# Tuning a nanobody against a nitrite reductase subunit

The nanobody in this post covers a patch of strands and loops, edged by a short helix, on the small subunit of an NAD(P)H nitrite reductase from Paenibacillaceae. The patch mixes hydrophobic side chains with polar and charged ones.

Target sequence: MLDAGKPDEYPIGLGREVRAGSLSVAVFRASGGRWYALENKTPHAKGGSLAEAIVSGDYLYCPVRDLKIALGSGEVQAPDTGQVRTFDIRVEDNRVRISIPKQS

Starting nanobody: QVQLVESGGGLVQAGGSLRLSCAASRSILSLALIGWYRQAPGKQRELVADILSFGDTYYADSVKGRFTIARDNAKNTAYLQMNSLKPEDTAVYYCNAIHYLKRRTQLWGQGTQVTVSS

Here is the predicted structure of the unmutated complex.
């Protein structure tokens, strides 16, 4: 489990980058106690940080790349295509914890 | 710097209606999102509704079907129409916005009190 700090470090509706070695994870806090972790990499040829995307309801909106991404699945919404890797995330004992699916 | 000023709060009886306004000091086309949060005493600030720059909307389940968010780009103003108000809607309502270019800075208004009496 990756420890991503305290929940109150995360403004609702905005994302933050959290690094786990070479992996960059974008962590988003949504209203209603909902939390999401996605790989911090836009599925666009020009790249870019997904942590700068904006949460609205169940979706991320990346206005720089004009992409809308479902938070729960990581799927890019029509008319665009693509997929962003997602990670399990939970808040326990006033800590944000992310499951990184790696052996060791 | 975009500034947000709320208006339209007040005291209303249950079942009544209010319309909140959020006036922006600059074009709301520079805002990727504008919306409303509310905070009752002793509770955390919660999202009520928001509207994206291209018109997609979101509503919290507690207000869905009763509240409508809209934007008027010509007047640089967003509105929250609140119908069928209940005492549990009593809170300070805050306008919120996210600027496209300001490093993910959230912008907040000063808040306007809404009180719904039985």
């Amino acid at each position: 489990m990756l420890d991503a700090g305290k929940p109150d470090e995360y403004p609702i509706g905005l994302g933050r980058e959290v690094r786990a070695g070479s992996l960059s994870v974008a962590v988003f806090r949504a209203s209603g106690g909902r939390w999401y972790a996605l790989e911090n990499k836009t599925p666009h040829a020009k790249g870019g940080s997904l942590a700068e995307a904006i949460v609205s309801g169940d979706y991320l909106y990346c206005p720089v790349r004009d992409l809308k991404i479902a938070l729960g699945s990581g799927e890019v919404q029509a008319p665009d295509t693509g997929q962003v890797r997602t990670f399990d995330i939970r808040v326990e004992d006033n800590r944000v914890r992310i499951s990184i699916p790696k052996q060791s | 710097q975009v500034q947000l000023v709320e208006s339209g709060g007040g005291l209303v009886q249950a079942g009544g209606s209010l319309r909140l306004s959020c006036a922006a000091s600059r074009s709301i086309l520079s805002l990727a999102l504008i919306g409303w949060y509310r905070q009752a005493p002793g509770k955390q600030r919660e999202l009520v509704a928001d509207i994206l720059s291209f018109g997609d909307t979101y509503y919290a389940d507690s207000v869905k079907g009763r509240f409508t968010i809209a934007r008027d780009n010509a007047k640089n103003t967003a509105y929250l129409q609140m119908n069928s108000l209940k005492p549990e809607d009593t809170a300070v309502y805050y306008c919120n916005a996210i600027h496209y270019l300001k490093r993910r800075t959230q912008l907040w208004g000063q808040g306007t009190q809404v009180t719904v009496s039985s």

All structures and outcomes here come from computer predictions, and none is measured. Each mutant is built on, and compared with, the best design so far, which we call the reference. Mutations are always in the nanobody, and residues are numbered sequentially along each chain, without an antibody numbering scheme.

## Mutant 1: A32->G and Y100->D

A32 in CDR1 grazes target I54, while Y100 in CDR3 brushes target P63. The mutant is predicted to bind about as strongly as the reference, which stays. Neither new residue keeps a steady contact, suggesting that these light touches contribute little.

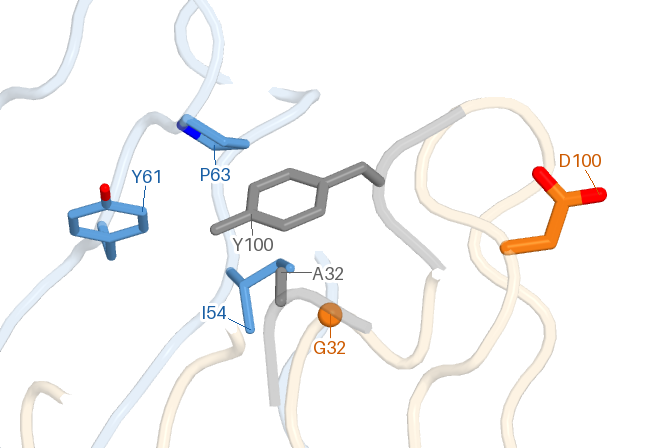
A32->G and Y100->D near target I54, Y61 and P63, with old side chains in gray, new ones in orange and target residues in blue. These views use one predicted model apiece and draw its polar contacts as dashes; the text goes by what most predictions agree on, which may be fewer bonds.

## Mutant 2: D50->Y and Y58->W

In CDR2, D50 hydrogen-bonds to target S56 and Y58 rests against target G57. This one is dropped, as it is expected to bind worse. The model cannot place it reliably; the lost hydrogen bond or the added bulk could be responsible.

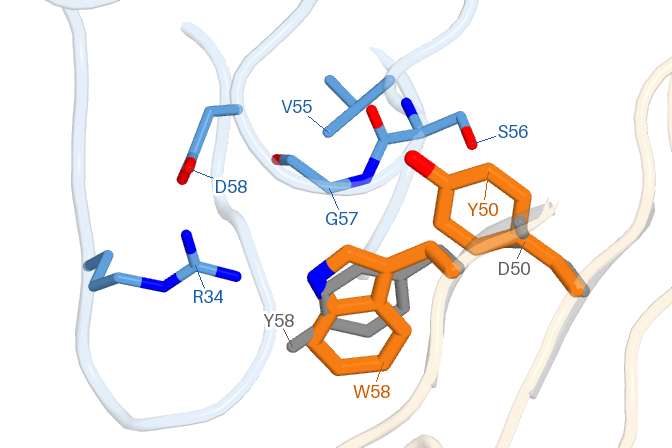
D50->Y and Y58->W, laid onto the reference pose, with target R34, S56 and G57.

## Mutant 3: L52->W and Y58->Q

L52 in CDR2 leans on target Y61, and Y58 covers target G57. With these mutations in place, the modelled nanobody engages the target less well than the reference. Its pose is uncertain. Tryptophan may be too large here, but the pair cannot be separated.

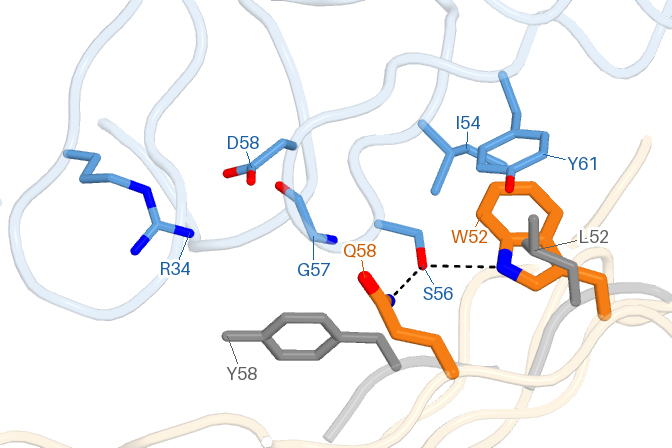
L52->W and Y58->Q with target S56, G57 and Y61.

## Mutant 4: D50->T and Q106->V

Both old residues make hydrogen bonds: D50 to target S56, and Q106 in CDR3 to the backbone of target I12. The prediction classes this mutant as affinity-reducing, with no dependable pose. Valine's side chain cannot hydrogen-bond and threonine is branched and uncharged, so either link may suffer.

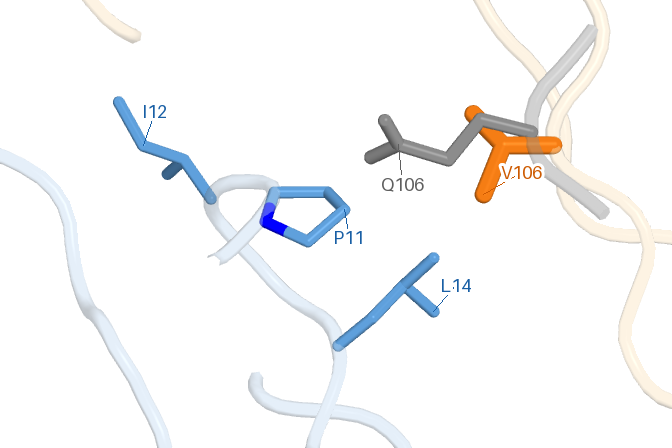
Q106->V, laid onto the reference pose, with target P11, I12 and L14.

## Mutant 5: D50->R and F54->I

D50 bonds to target S56, and F54 in CDR2 packs against target Y61. According to the model, the pair sharply decreases binding and leaves the pose unresolved. Reversing a charge and removing an aromatic ring are both plausible causes.

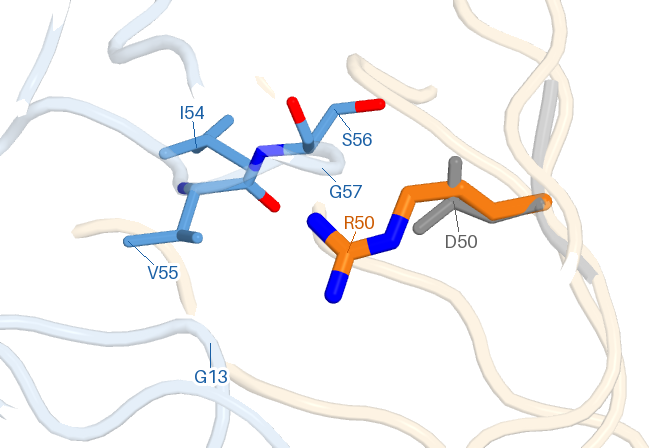
D50->R, laid onto the reference pose, with target I54, V55, S56 and G57.

## Mutant 6: Y58->T and R104->K

Y58 lies on target G57. R104 in CDR3 packs against target L14 and E52 and hydrogen-bonds to the backbone of target A51 and E52. Predicted binding resembles that of the reference, so neither mutation is kept.

T58 now hydrogen-bonds to target S56 and K104 to the backbone of target G15, while nanobody R103 settles on target P63. The new contacts seem to offset the old.

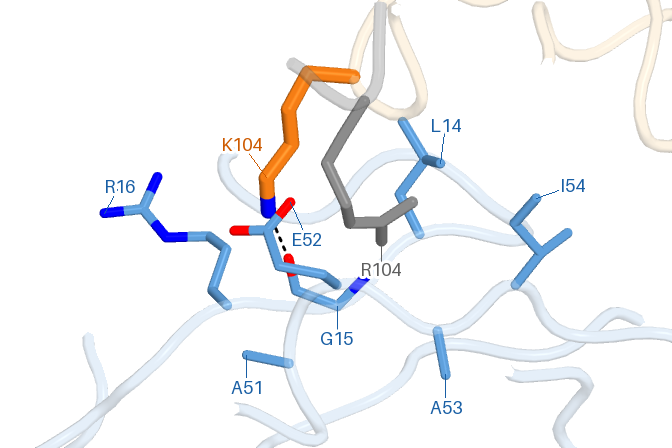
R104->K with target L14, G15, A51 and E52.

## Mutant 7: S53->Y and Y100->F

S53 in CDR2 has no steady partner, and Y100 only skims target P63. This mutant is predicted to bind more strongly and becomes the reference.

F100 packs against target P63, which Y53 touches lightly. Nanobody R103 gains a salt bridge and a backbone hydrogen bond with target E52 and packs on target I54, while R104 gives up its backbone bonds. Aromatic rings suit a proline surface, but the gain may equally come from this CDR3 rearrangement.

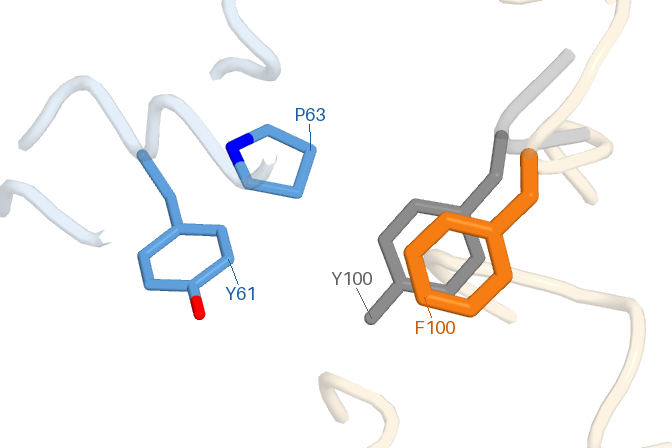
Y100->F with target Y61 and P63.

## Mutant 8: D56->G and Y58->M

D56 in CDR2 just reaches target K68, and Y58 sits on target G57. The computed verdict is no gain, no loss, and the reference stands.

G56 has no steady contact, while M58 still covers target G57, so a ring appears optional there. Two contacts disappear at little apparent cost: framework L47's backbone bond to target S31, and R103's packing on target I54.

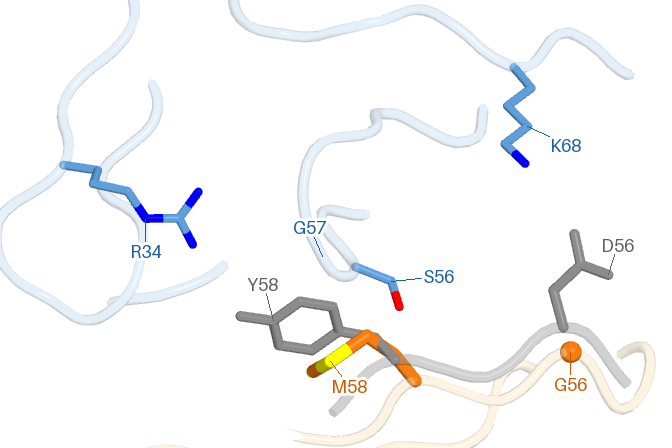
Y58->M and D56->G with target S56, G57 and K68.

## Mutant 9: L52->M and Y58->D

L52 now contacts both target S56 and Y61, and Y58 lies against target G57. With this pair in place, the target is predicted to be engaged far worse, and no reliable pose emerges. Methionine is a mild substitute for leucine, so suspicion falls on the short, charged aspartate.

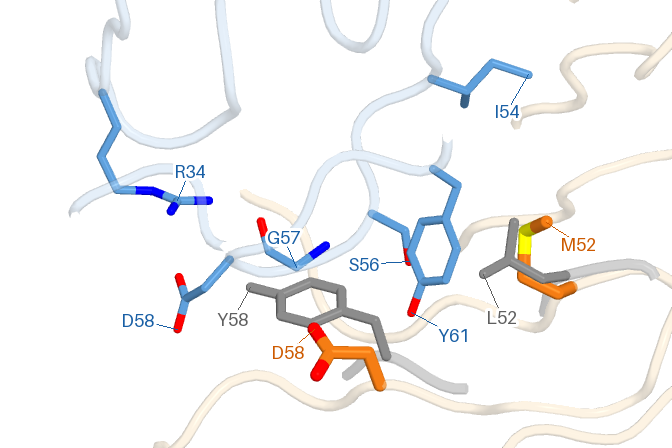
Y58->D and L52->M with target S56, G57 and Y61.

## Mutant 10: Y53->F and R103->V

Y53 grazes target P63. R103 holds target E52 through a salt bridge and a backbone hydrogen bond, and packs against target I54 and P63. The computed classification is affinity-reducing.

F53 has no steady contact, and V103 only brushes target E52. New packing by L33 and D50 on target S56, and by F100 on target I54, does not compensate. Losing arginine's reach and charge is the likelier cause.

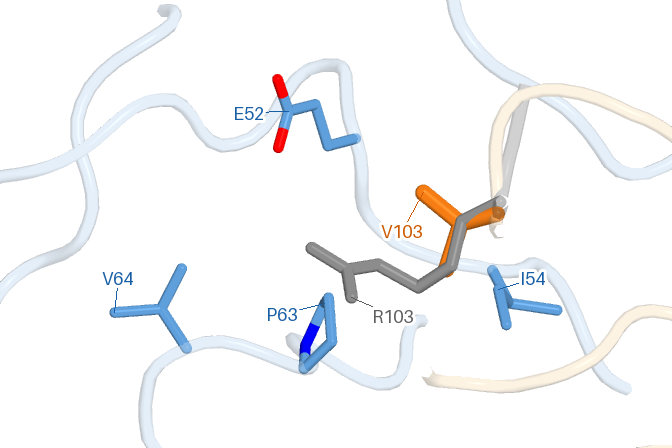
R103->V with target E52, I54 and P63.

## Mutant 11: L33->R and F54->I

L33 in CDR1 packs on target I54, and nanobody F54 on target Y61. In the model, these mutations greatly decrease binding and leave no trustworthy pose. A charge probably suits the hydrophobic isoleucine poorly, though F54->I has now featured in two large losses.

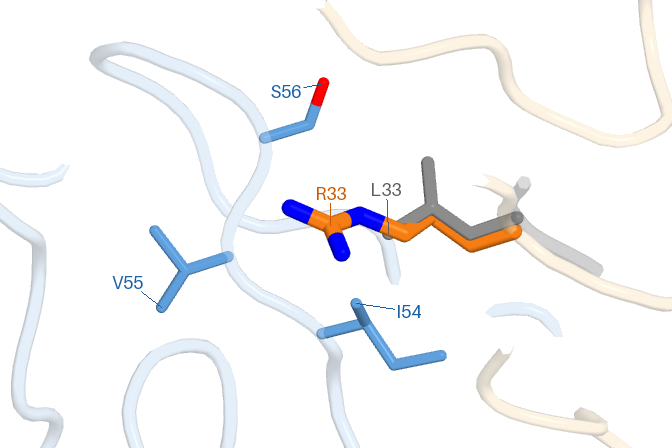
L33->R with target I54, V55 and S56.

## Mutant 12: Y53->D and R104->D

Y53 lightly touches target P63, and R104 rests against target E52. Predicted binding trails the reference badly, and the pose is uncertain. Repulsion is a reasonable guess, since both mutations add negative charge to an interface containing target E52 and D66.

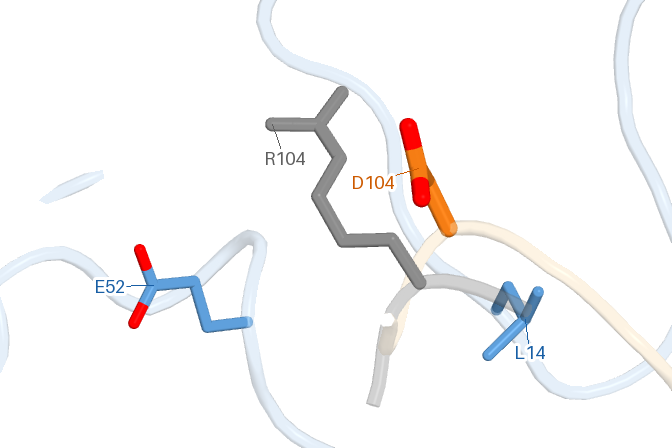
R104->D with target L14 and E52.

## Mutant 13: F100->R and K102->R

F100 packs on target P63, while K102, also in CDR3, has no steady contact. The mutant is predicted to bind more strongly than the reference and replaces it.

Neither arginine finds a steady partner, so the contacts do not explain the gain. Extra positive charge near an acidic surface might help, although aspartate at 100 was tolerated in mutant 1.

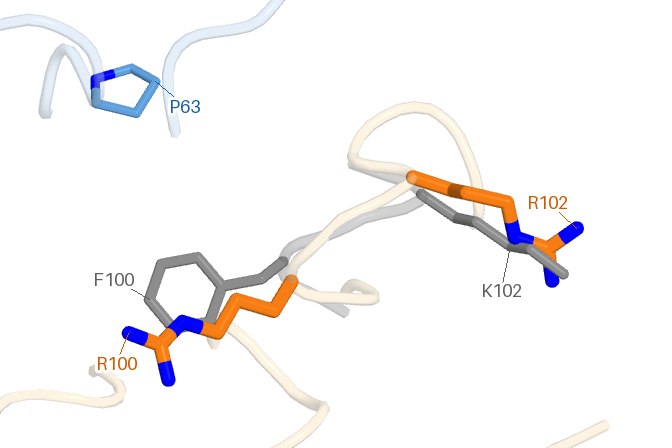
F100->R and K102->R with target P63.

## Mutant 14: Y58->D and I98->F

Y58 covers target G57, and I98 in CDR3 packs against target L14. This pair is dropped, with far worse binding expected and no clear pose. Phenylalanine may crowd the leucine, but Y58->D also accompanied the large loss in mutant 9.

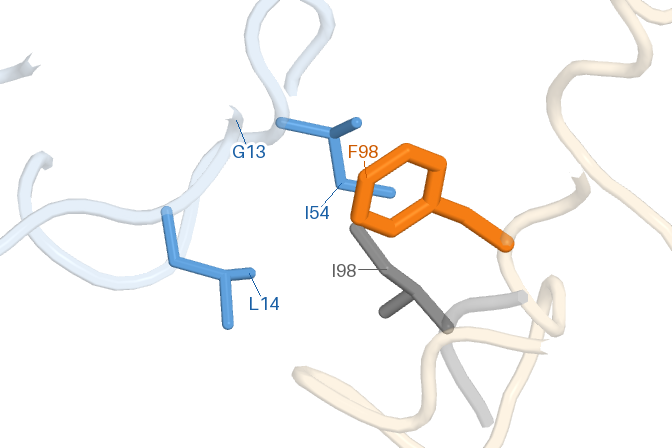
I98->F with target G13, L14 and I54.

## Mutant 15: L33->K and D50->H

L33 lies against target I54, and D50 bonds to target S56. With both replaced, modelled engagement is far poorer than the reference's, and the nanobody cannot be placed with confidence. Both a hydrophobic contact and a hydrogen bond are probably disturbed.

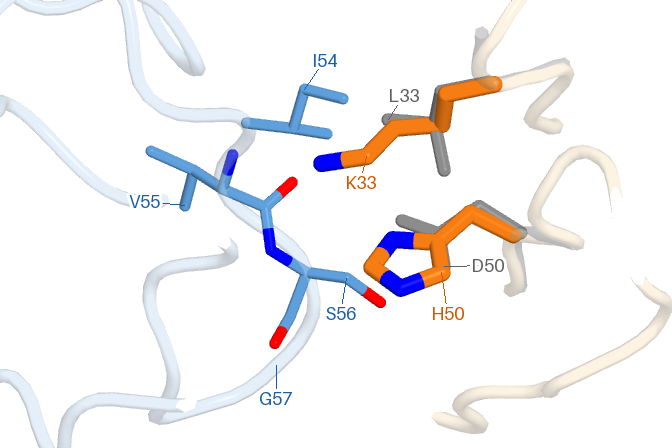
L33->K and D50->H, laid onto the reference pose, with target I54, S56 and G57.

## Mutant 16: L52->M and R104->L

L52 contacts target S56 and Y61, and R104 packs against target E52. The prediction classes this mutant as affinity-enhancing, and it becomes the reference.

M52 keeps both contacts and adds target I54, while L104 still rests on target E52, apparently needing no charge to do so. Y53 now packs on target I54 and D66 and hydrogen-bonds to the latter. A32 loses target I54, and framework Y37 loses target I12. Flexible methionine may let CDR2 seat better, though either mutation could drive the gain. Its presence here also strengthens the case against Y58->D in mutant 9.

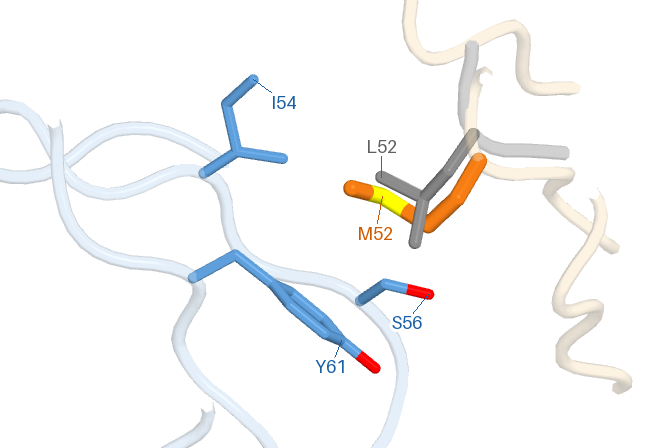
L52->M with target I54, S56 and Y61.

## What this target wants

The best design is mutant 16, which carries L52->M, S53->Y, Y100->R, K102->R and R104->L relative to the start. It is predicted to bind far better than the starting nanobody, with a confidently modelled interface.

Final nanobody: QVQLVESGGGLVQAGGSLRLSCAASRSILSLALIGWYRQAPGKQRELVADIMYFGDTYYADSVKGRFTIARDNAKNTAYLQMNSLKPEDTAVYYCNAIHRLRRLTQLWGQGTQVTVSS

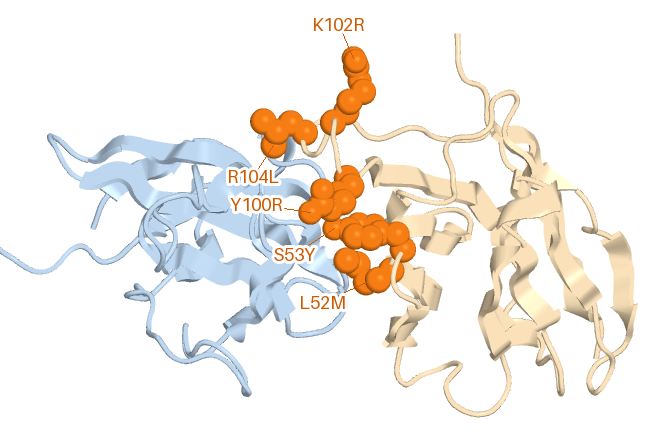
The final complex, with the target in pale blue, the nanobody in pale orange and the side chains that differ from the start as orange spheres.

The predictions favor hydrophobic cover for target I54, Y61 and L14. Nanobody L33, M52 and Y53 surround the isoleucine, M52 and F54 meet the tyrosine, and I98 lies against the leucine.

They also favor keeping D50 for its hydrogen bond to target S56, and Q106 for its bond to the backbone of target I12. Every mutant that replaces D50 fares worse, though each carries a second mutation.

Long, positive side chains appear to suit the acidic edge. In the final model, R100 and R103 both form salt bridges with target D66, which also hydrogen-bonds to Y53. R103 additionally packs on target E52, I54 and P63 and bonds to the backbone of target Y61. Position 104 accommodates arginine, lysine or leucine, and position 58 accepts tyrosine, methionine or threonine.

With the caution that every mutation was tested in a pair, the predictions argue against aspartate at nanobody positions 53, 58 and 104, positive charge at 33, large rings at 52 and 98, and shrinking F54 or R103.